Researcher: The target is a DUF1294 domain-containing protein from Bacillaceae: MELSFAWVLALWNIFGFFLMGMDKDRARKGRYRVSEKNLWITALLGAAPGMTAGMLFFRHKTKHMAFRAGFPALSAIQFSALVYYFLQ

The starting antibody Fv, numbered sequentially along each chain, is: VH: EVQLVESGGGLVRPGRSLRLSCTVSGFTLSDYSMSWVRQAPGKGLEWISFIGSKEIGYTKEYAASVKGRFTISRDDSKNIAYLQMNSLKTEDTAVYYCTRILVIDDEDGAIFPIDVWGQGTTVTVSS VL: DIQMTQSPSSLSASVGDRVTITCRTSQDEYIAVAWYQQKPGKAPKLLIFDNDKLQTGVPSRFSGSGSGTVFTLTISSLQPEDFAAYYCQQIISAPFTFGQGTRLEIK

In silico complex, binder last:
């Protein structure tokens, strides 16, 4: 069960990383973008570390203070909570 | 000198087709995105279609009012952009402007300002 | 689709006046706005892009600003040649919608 949870969480963060890349690609092509609400919901549901990595790797949403500060902060919280959980 | 010259406008009956051409000069068409903007008599500007540059894969977008009826295309070797207008309606009556878009990449994707406008060609759809 | 609402729809002002035209977006997410001037019988011309960046060759009396859902075009000292229609446009994603326009009349 705990190993399955780790796998689900890993895949969820991989999704979050590539979601940021896909959204950047859409934006560069002039297509409609993933709503900021949906990006935040995905991050709050445990994908903040992956999405923060994607934000920095693809240089996407780094213009906006809410993302630039908020995604790393949420990522730190989620990563710390995950480490605490698995050290138990 | 950068120029966009539209041609192919005229009077047509509803339900018929018309193809607009936009001949460009003074720049390399393949480096730029292009769009069509129309203006009905006494009305404001309405964006109708977009075609991306070679760099962004020639992506096409349409306004809901023309989607399925109009087709944008380009021939970069001839420096011509096209707008094929099928199933024309009386509400399609307007001046049609060919436009050049200078795509500017930024940290939130890109922005798509129109930096050069053609003089426009008039399309009248009337019984 | 992002809707752009301009106000006022028409405006009369005297030479030398400070004029402000407003464009509001239908969404509370980031957008970029361009402003265009269209004189009677002519094609539009770009004034401002990316909210506040002045296009080459445009007089410095034109300026743009905006935050959130409200964007403005300001003419600091109105000149007789500024009689025109003005349009905002959102320029980040299709459909690249225009505002309905503002007609500026010189008294």

Modeller: All structures and binding effects here are inferred by computation, not measured.

Researcher: What does VL I92Q do in CDR-L3?

Modeller: It is predicted to be neutral, so the parent stays. Isoleucine rests against target R33 and hydrogen-bonds to it through its own backbone. Glutamine only grazes target A27 and R33, but new contacts from VH T59 and E61 to target R31 may compensate.

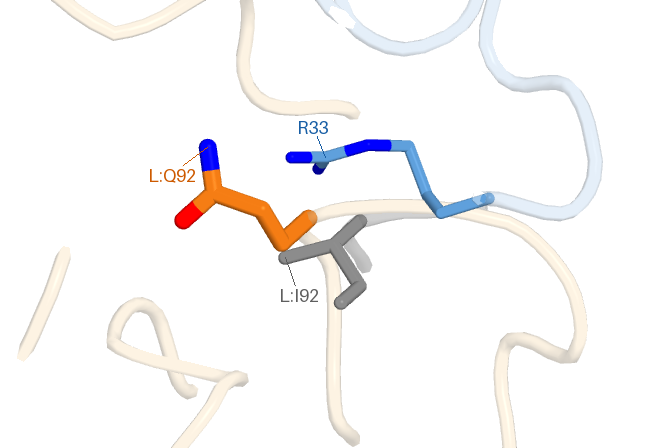
VL I92Q beside target R33, with the old side chain gray, the new one orange and target residues blue. In every panel, a dashed line is a polar contact in that particular model; a bond that most other predictions lack is treated as absent in the text.

Researcher: And VH A110E, in CDR-H3?

Modeller: That variant ranks far lower. Alanine's backbone hydrogen-bonds to target R33. With glutamate, the complex cannot be placed reliably, so crowding is only a guess at the cause.

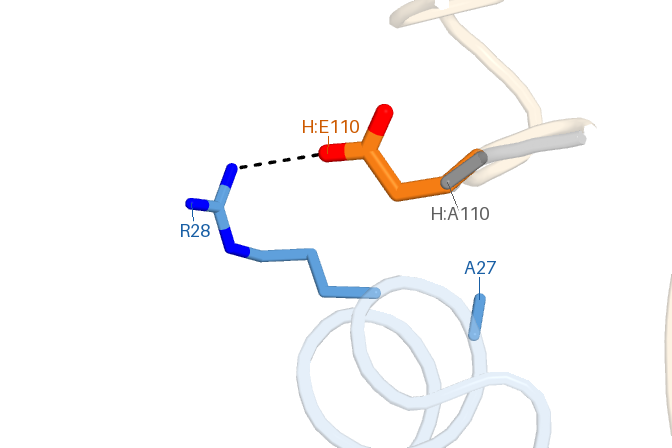
VH A110E with target A27 and R28.

Researcher: What about reversing a CDR-L1 charge with VL E29K?

Modeller: It is predicted to diminish binding sharply. Glutamate lies against target S35 and E36, bonding to the latter's backbone despite their like charges. Lysine might seem a better partner, but it yields no dependable structure to explain the loss.

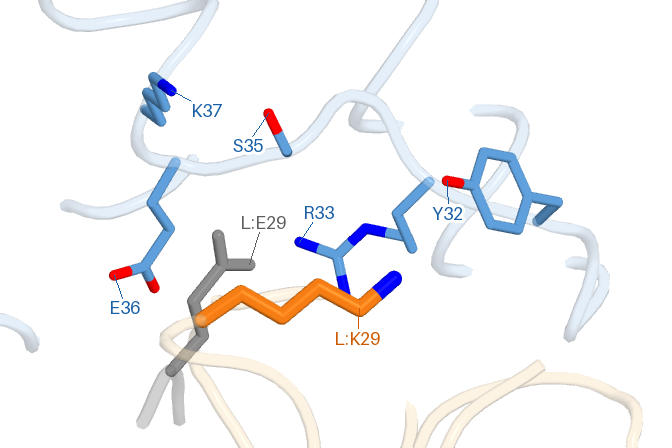
VL E29K with target S35, E36 and their neighbours.

Researcher: How does VH F112L/VL I92V fare, across both CDR3 loops?

Modeller: It comes out behind in the prediction. In the parent, phenylalanine covers target G30 and isoleucine meets target R33. Both swaps shrink a hydrophobic side chain, but the resulting arrangement is uncertain, and neither can be blamed alone.

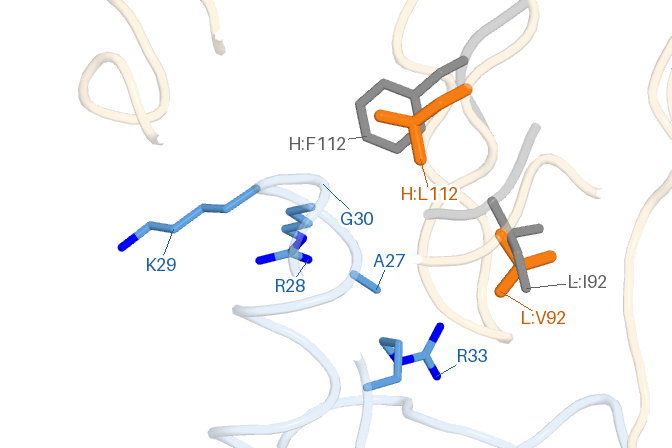
VH F112L/VL I92V with target K29, G30 and R33.

Researcher: What happens with an aromatic ring, VL I92Y?

Modeller: The variant ranks about level, and the parent is kept. Tyrosine still leans on target R33 but loses the backbone hydrogen bond. Together with glutamine, it suggests that this position tolerates quite different side chains.

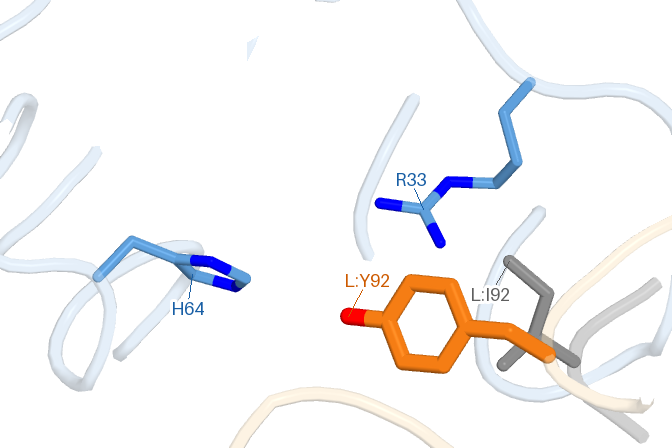
VL I92Y with target R33 and H64.

Researcher: What about VH D105K/D108E, both in CDR-H3?

Modeller: The pair is predicted to boost binding and becomes the parent. VH D105 had a salt bridge to target R28, whereas lysine finds no stable partner. VH D108 had salt bridges to target R33 and K61; glutamate instead hydrogen-bonds to the backbone of target K61, T62 and K63. Its extra reach may suit that loop, though the two swaps' effects cannot be separated.

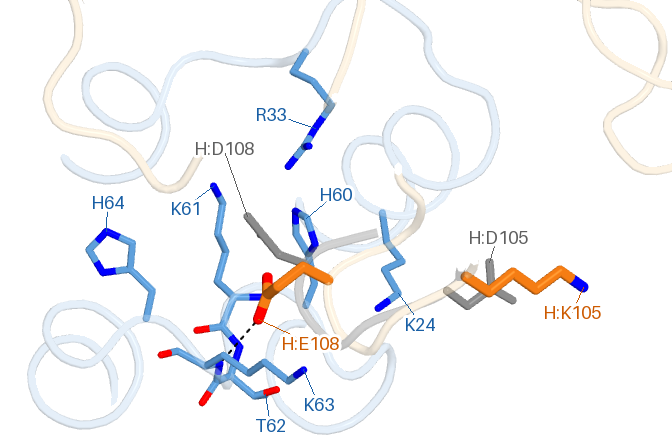
VH D105K/D108E with target R33 and the H60 to H64 stretch.

Researcher: On that parent, what does VL A94S do in CDR-L3?

Modeller: It ranks lower. The backbone hydrogen bond to target G30 survives, but packing shifts from target Y32 to R31, and VH E61 and Y62 also lose contacts with target Y32. Alanine's small, nonpolar methyl may fit better beside that ring.

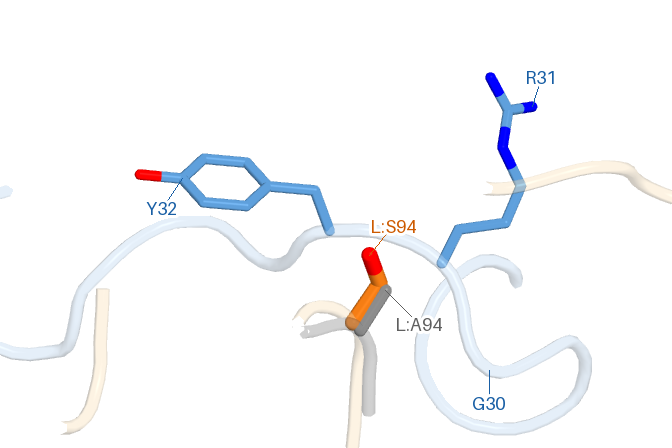
VL A94S with target G30, R31 and Y32.

Researcher: And VH G109D, in CDR-H3?

Modeller: This swap comes out ahead in the prediction and is carried forward. Glycine only brushes target K24, A27 and R28, while aspartate forms a salt bridge with target K63. VH D106 regains its own bridge to that lysine, and VH K105 and D106 pick up contacts with target R28. Another carboxylate plausibly suits so basic a surface.

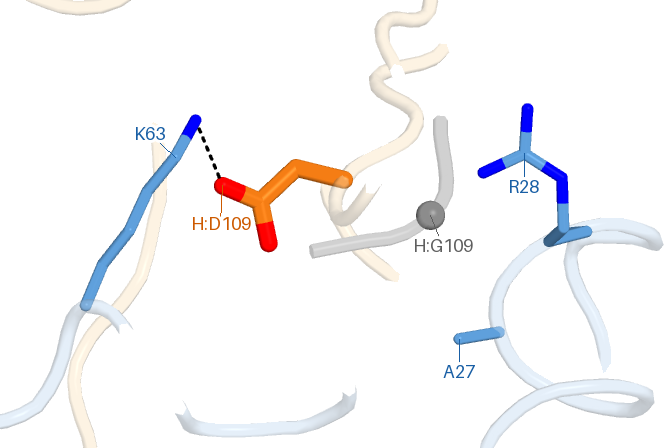
VH G109D with target A27, R28 and K63.

Researcher: How does VH E108F/VL E29D compare?

Modeller: It is predicted to be deleterious. Phenylalanine still lies against target R59 and K63, but cannot make glutamate's hydrogen bonds to the target's K61 to K63 loop. VL D29 stays near target E36 and adds a salt bridge to target K61 and a hydrogen bond to H64. The lost bonds may outweigh these gains, but the pair does not isolate either swap.

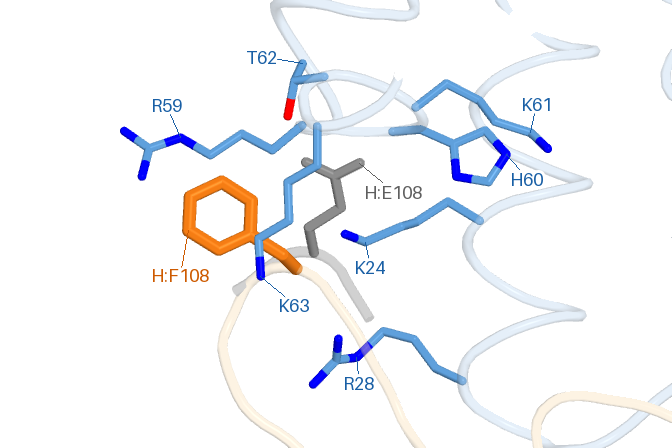
VH E108F with target K24, R28 and the R59 to K63 loop.

Researcher: What does VH F112L do by itself?

Modeller: It falls far behind the parent in the prediction. Phenylalanine now spans target K29 and G30; leucine scarcely reaches G30, and VL A94 loses its backbone bond to that residue. Glycine leaves the target backbone exposed, which may favor a broad, flat ring.

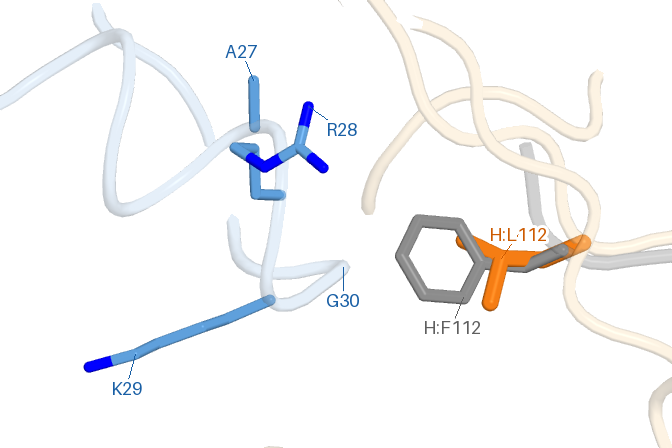
VH F112L with target A27 through G30.

Researcher: And VH E108L alone?

Modeller: That ranks lower. Leucine keeps the backbone bond to target K24 and the packing against R59 and K63, but loses the hydrogen bonds to target K61, T62 and K63. Neighbouring VH K105 and E107 lose contacts too. As with phenylalanine, nonpolar bulk seems a poor substitute for the carboxylate.

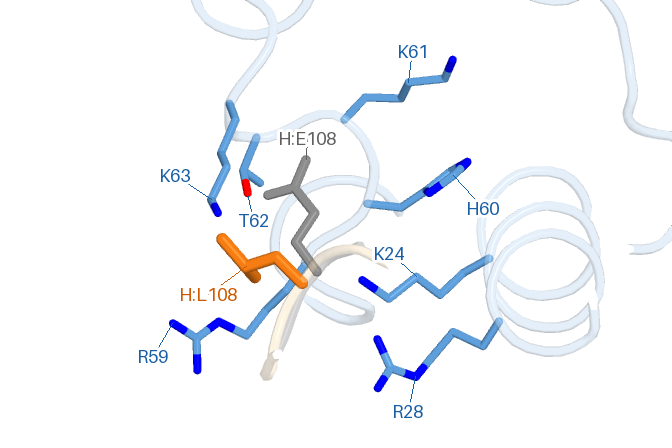
VH E108L with target K24, R28 and the R59 to K63 loop.

Researcher: What about VL S93Y/P95I, in CDR-L3?

Modeller: Together they are predicted to diminish binding. Tyrosine retains serine's contact with target R33 and adds a hydrogen bond to target K61, while isoleucine sits against target Y32 as proline did. However, VH Y62 and VL A94 lose contacts with target Y32, and VL F96 with target G30. The loop may be reshaped, by either swap or both.

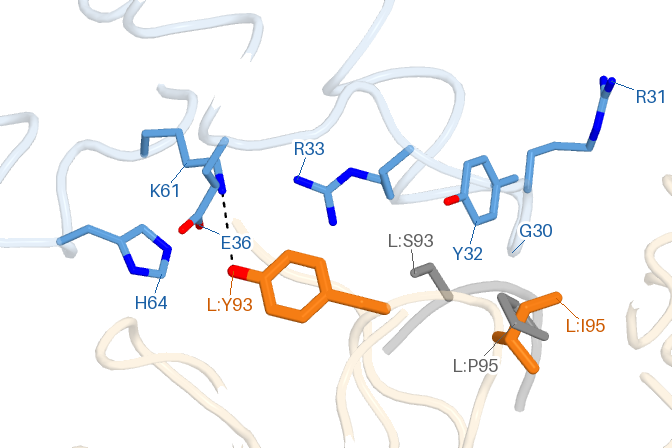
VL S93Y/P95I with target G30, Y32, R33 and K61.

Researcher: In CDR-H2, how does VH I56D fare?

Modeller: It is predicted to be beneficial and joins the parent. Aspartate rests against target K29, as isoleucine did. VH K105 and A110 gain contacts with target R28, while VH T59 lets go of target K29. An acid near lysine may be electrostatically favorable, although no salt bridge appears.

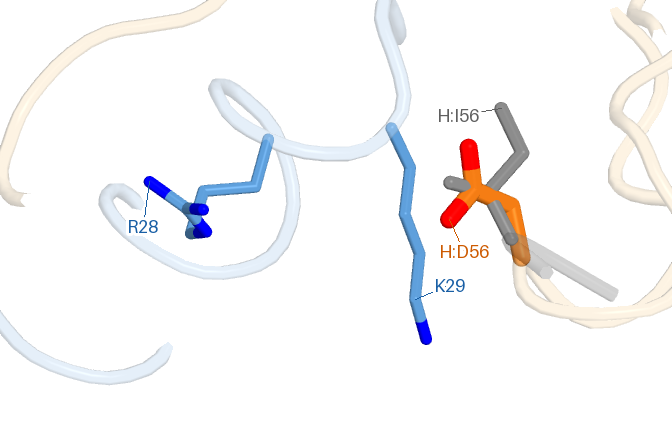
VH I56D with target R28 and K29.

Researcher: What does VH F112M do?

Modeller: The variant ranks lower. Methionine touches target K29 and G30 just as phenylalanine does, so the contacts do not explain the drop. A preference for a rigid ring would fit both this result and leucine's.

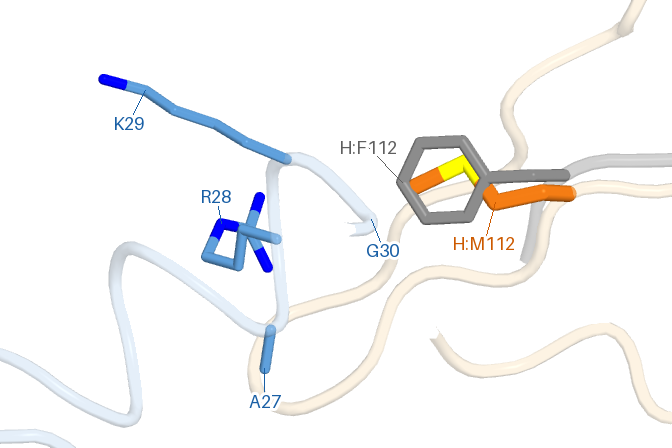
VH F112M with target A27 through G30.

Researcher: And VL A94M?

Modeller: It is predicted to be strongly deleterious. Methionine keeps the backbone bond to target G30 but settles against that residue instead of target Y32. VH Y62 loses its bond to target Y32, and VH E61 its salt bridge to target R26. Like serine, it suggests there is little room for more than alanine.

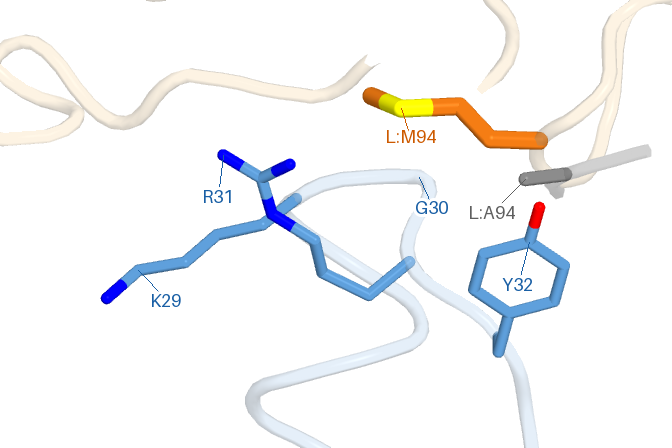
VL A94M with target K29 through Y32.

Researcher: Which design is best overall?

Modeller: The one carrying VH I56D/D105K/D108E/G109D, with VL unchanged. It ranks far higher than the start, and its interface is predicted with moderate confidence: VH: EVQLVESGGGLVRPGRSLRLSCTVSGFTLSDYSMSWVRQAPGKGLEWISFIGSKEDGYTKEYAASVKGRFTISRDDSKNIAYLQMNSLKTEDTAVYYCTRILVIKDEEDAIFPIDVWGQGTTVTVSS VL: DIQMTQSPSSLSASVGDRVTITCRTSQDEYIAVAWYQQKPGKAPKLLIFDNDKLQTGVPSRFSGSGSGTVFTLTISSLQPEDFAAYYCQQIISAPFTFGQGTRLEIK

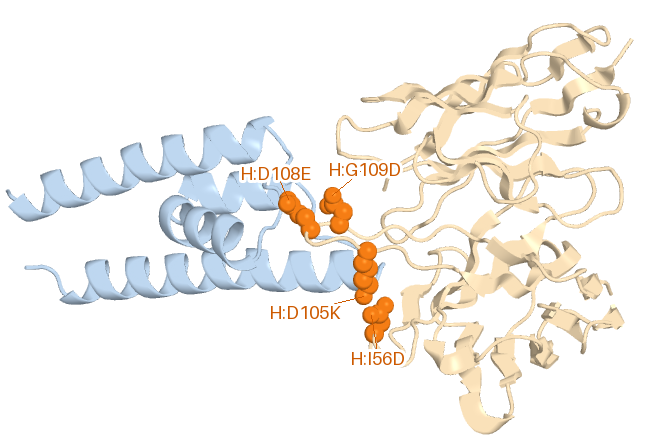
The whole final complex, target pale blue and binder pale orange, with VH I56D/D105K/D108E/G109D as orange spheres.

Researcher: So what does this target want from a binder?

Modeller: The predictions favor an acidic CDR-H3 against the target's basic R59 to K63 loop: glutamate at VH 108 to hydrogen-bond with its backbone, and aspartates at VH 106 and 109 to pair with target K63. They also favor aspartate over isoleucine at VH 56, beside target K29.

Around target G30 and Y32, shape appears to matter, with phenylalanine preferred at VH 112 and alanine at VL 94. Framework VH E61 adds salt bridges to target R26 and R31, while VL 92 looks tolerant.

The predictions argue against hydrophobic residues at VH 108, losing the ring at VH 112, enlarging VL 94, or combining VL S93Y and P95I. Charge matching alone is an unreliable guide, since VH A110E and VL E29K both look complementary yet rank far lower.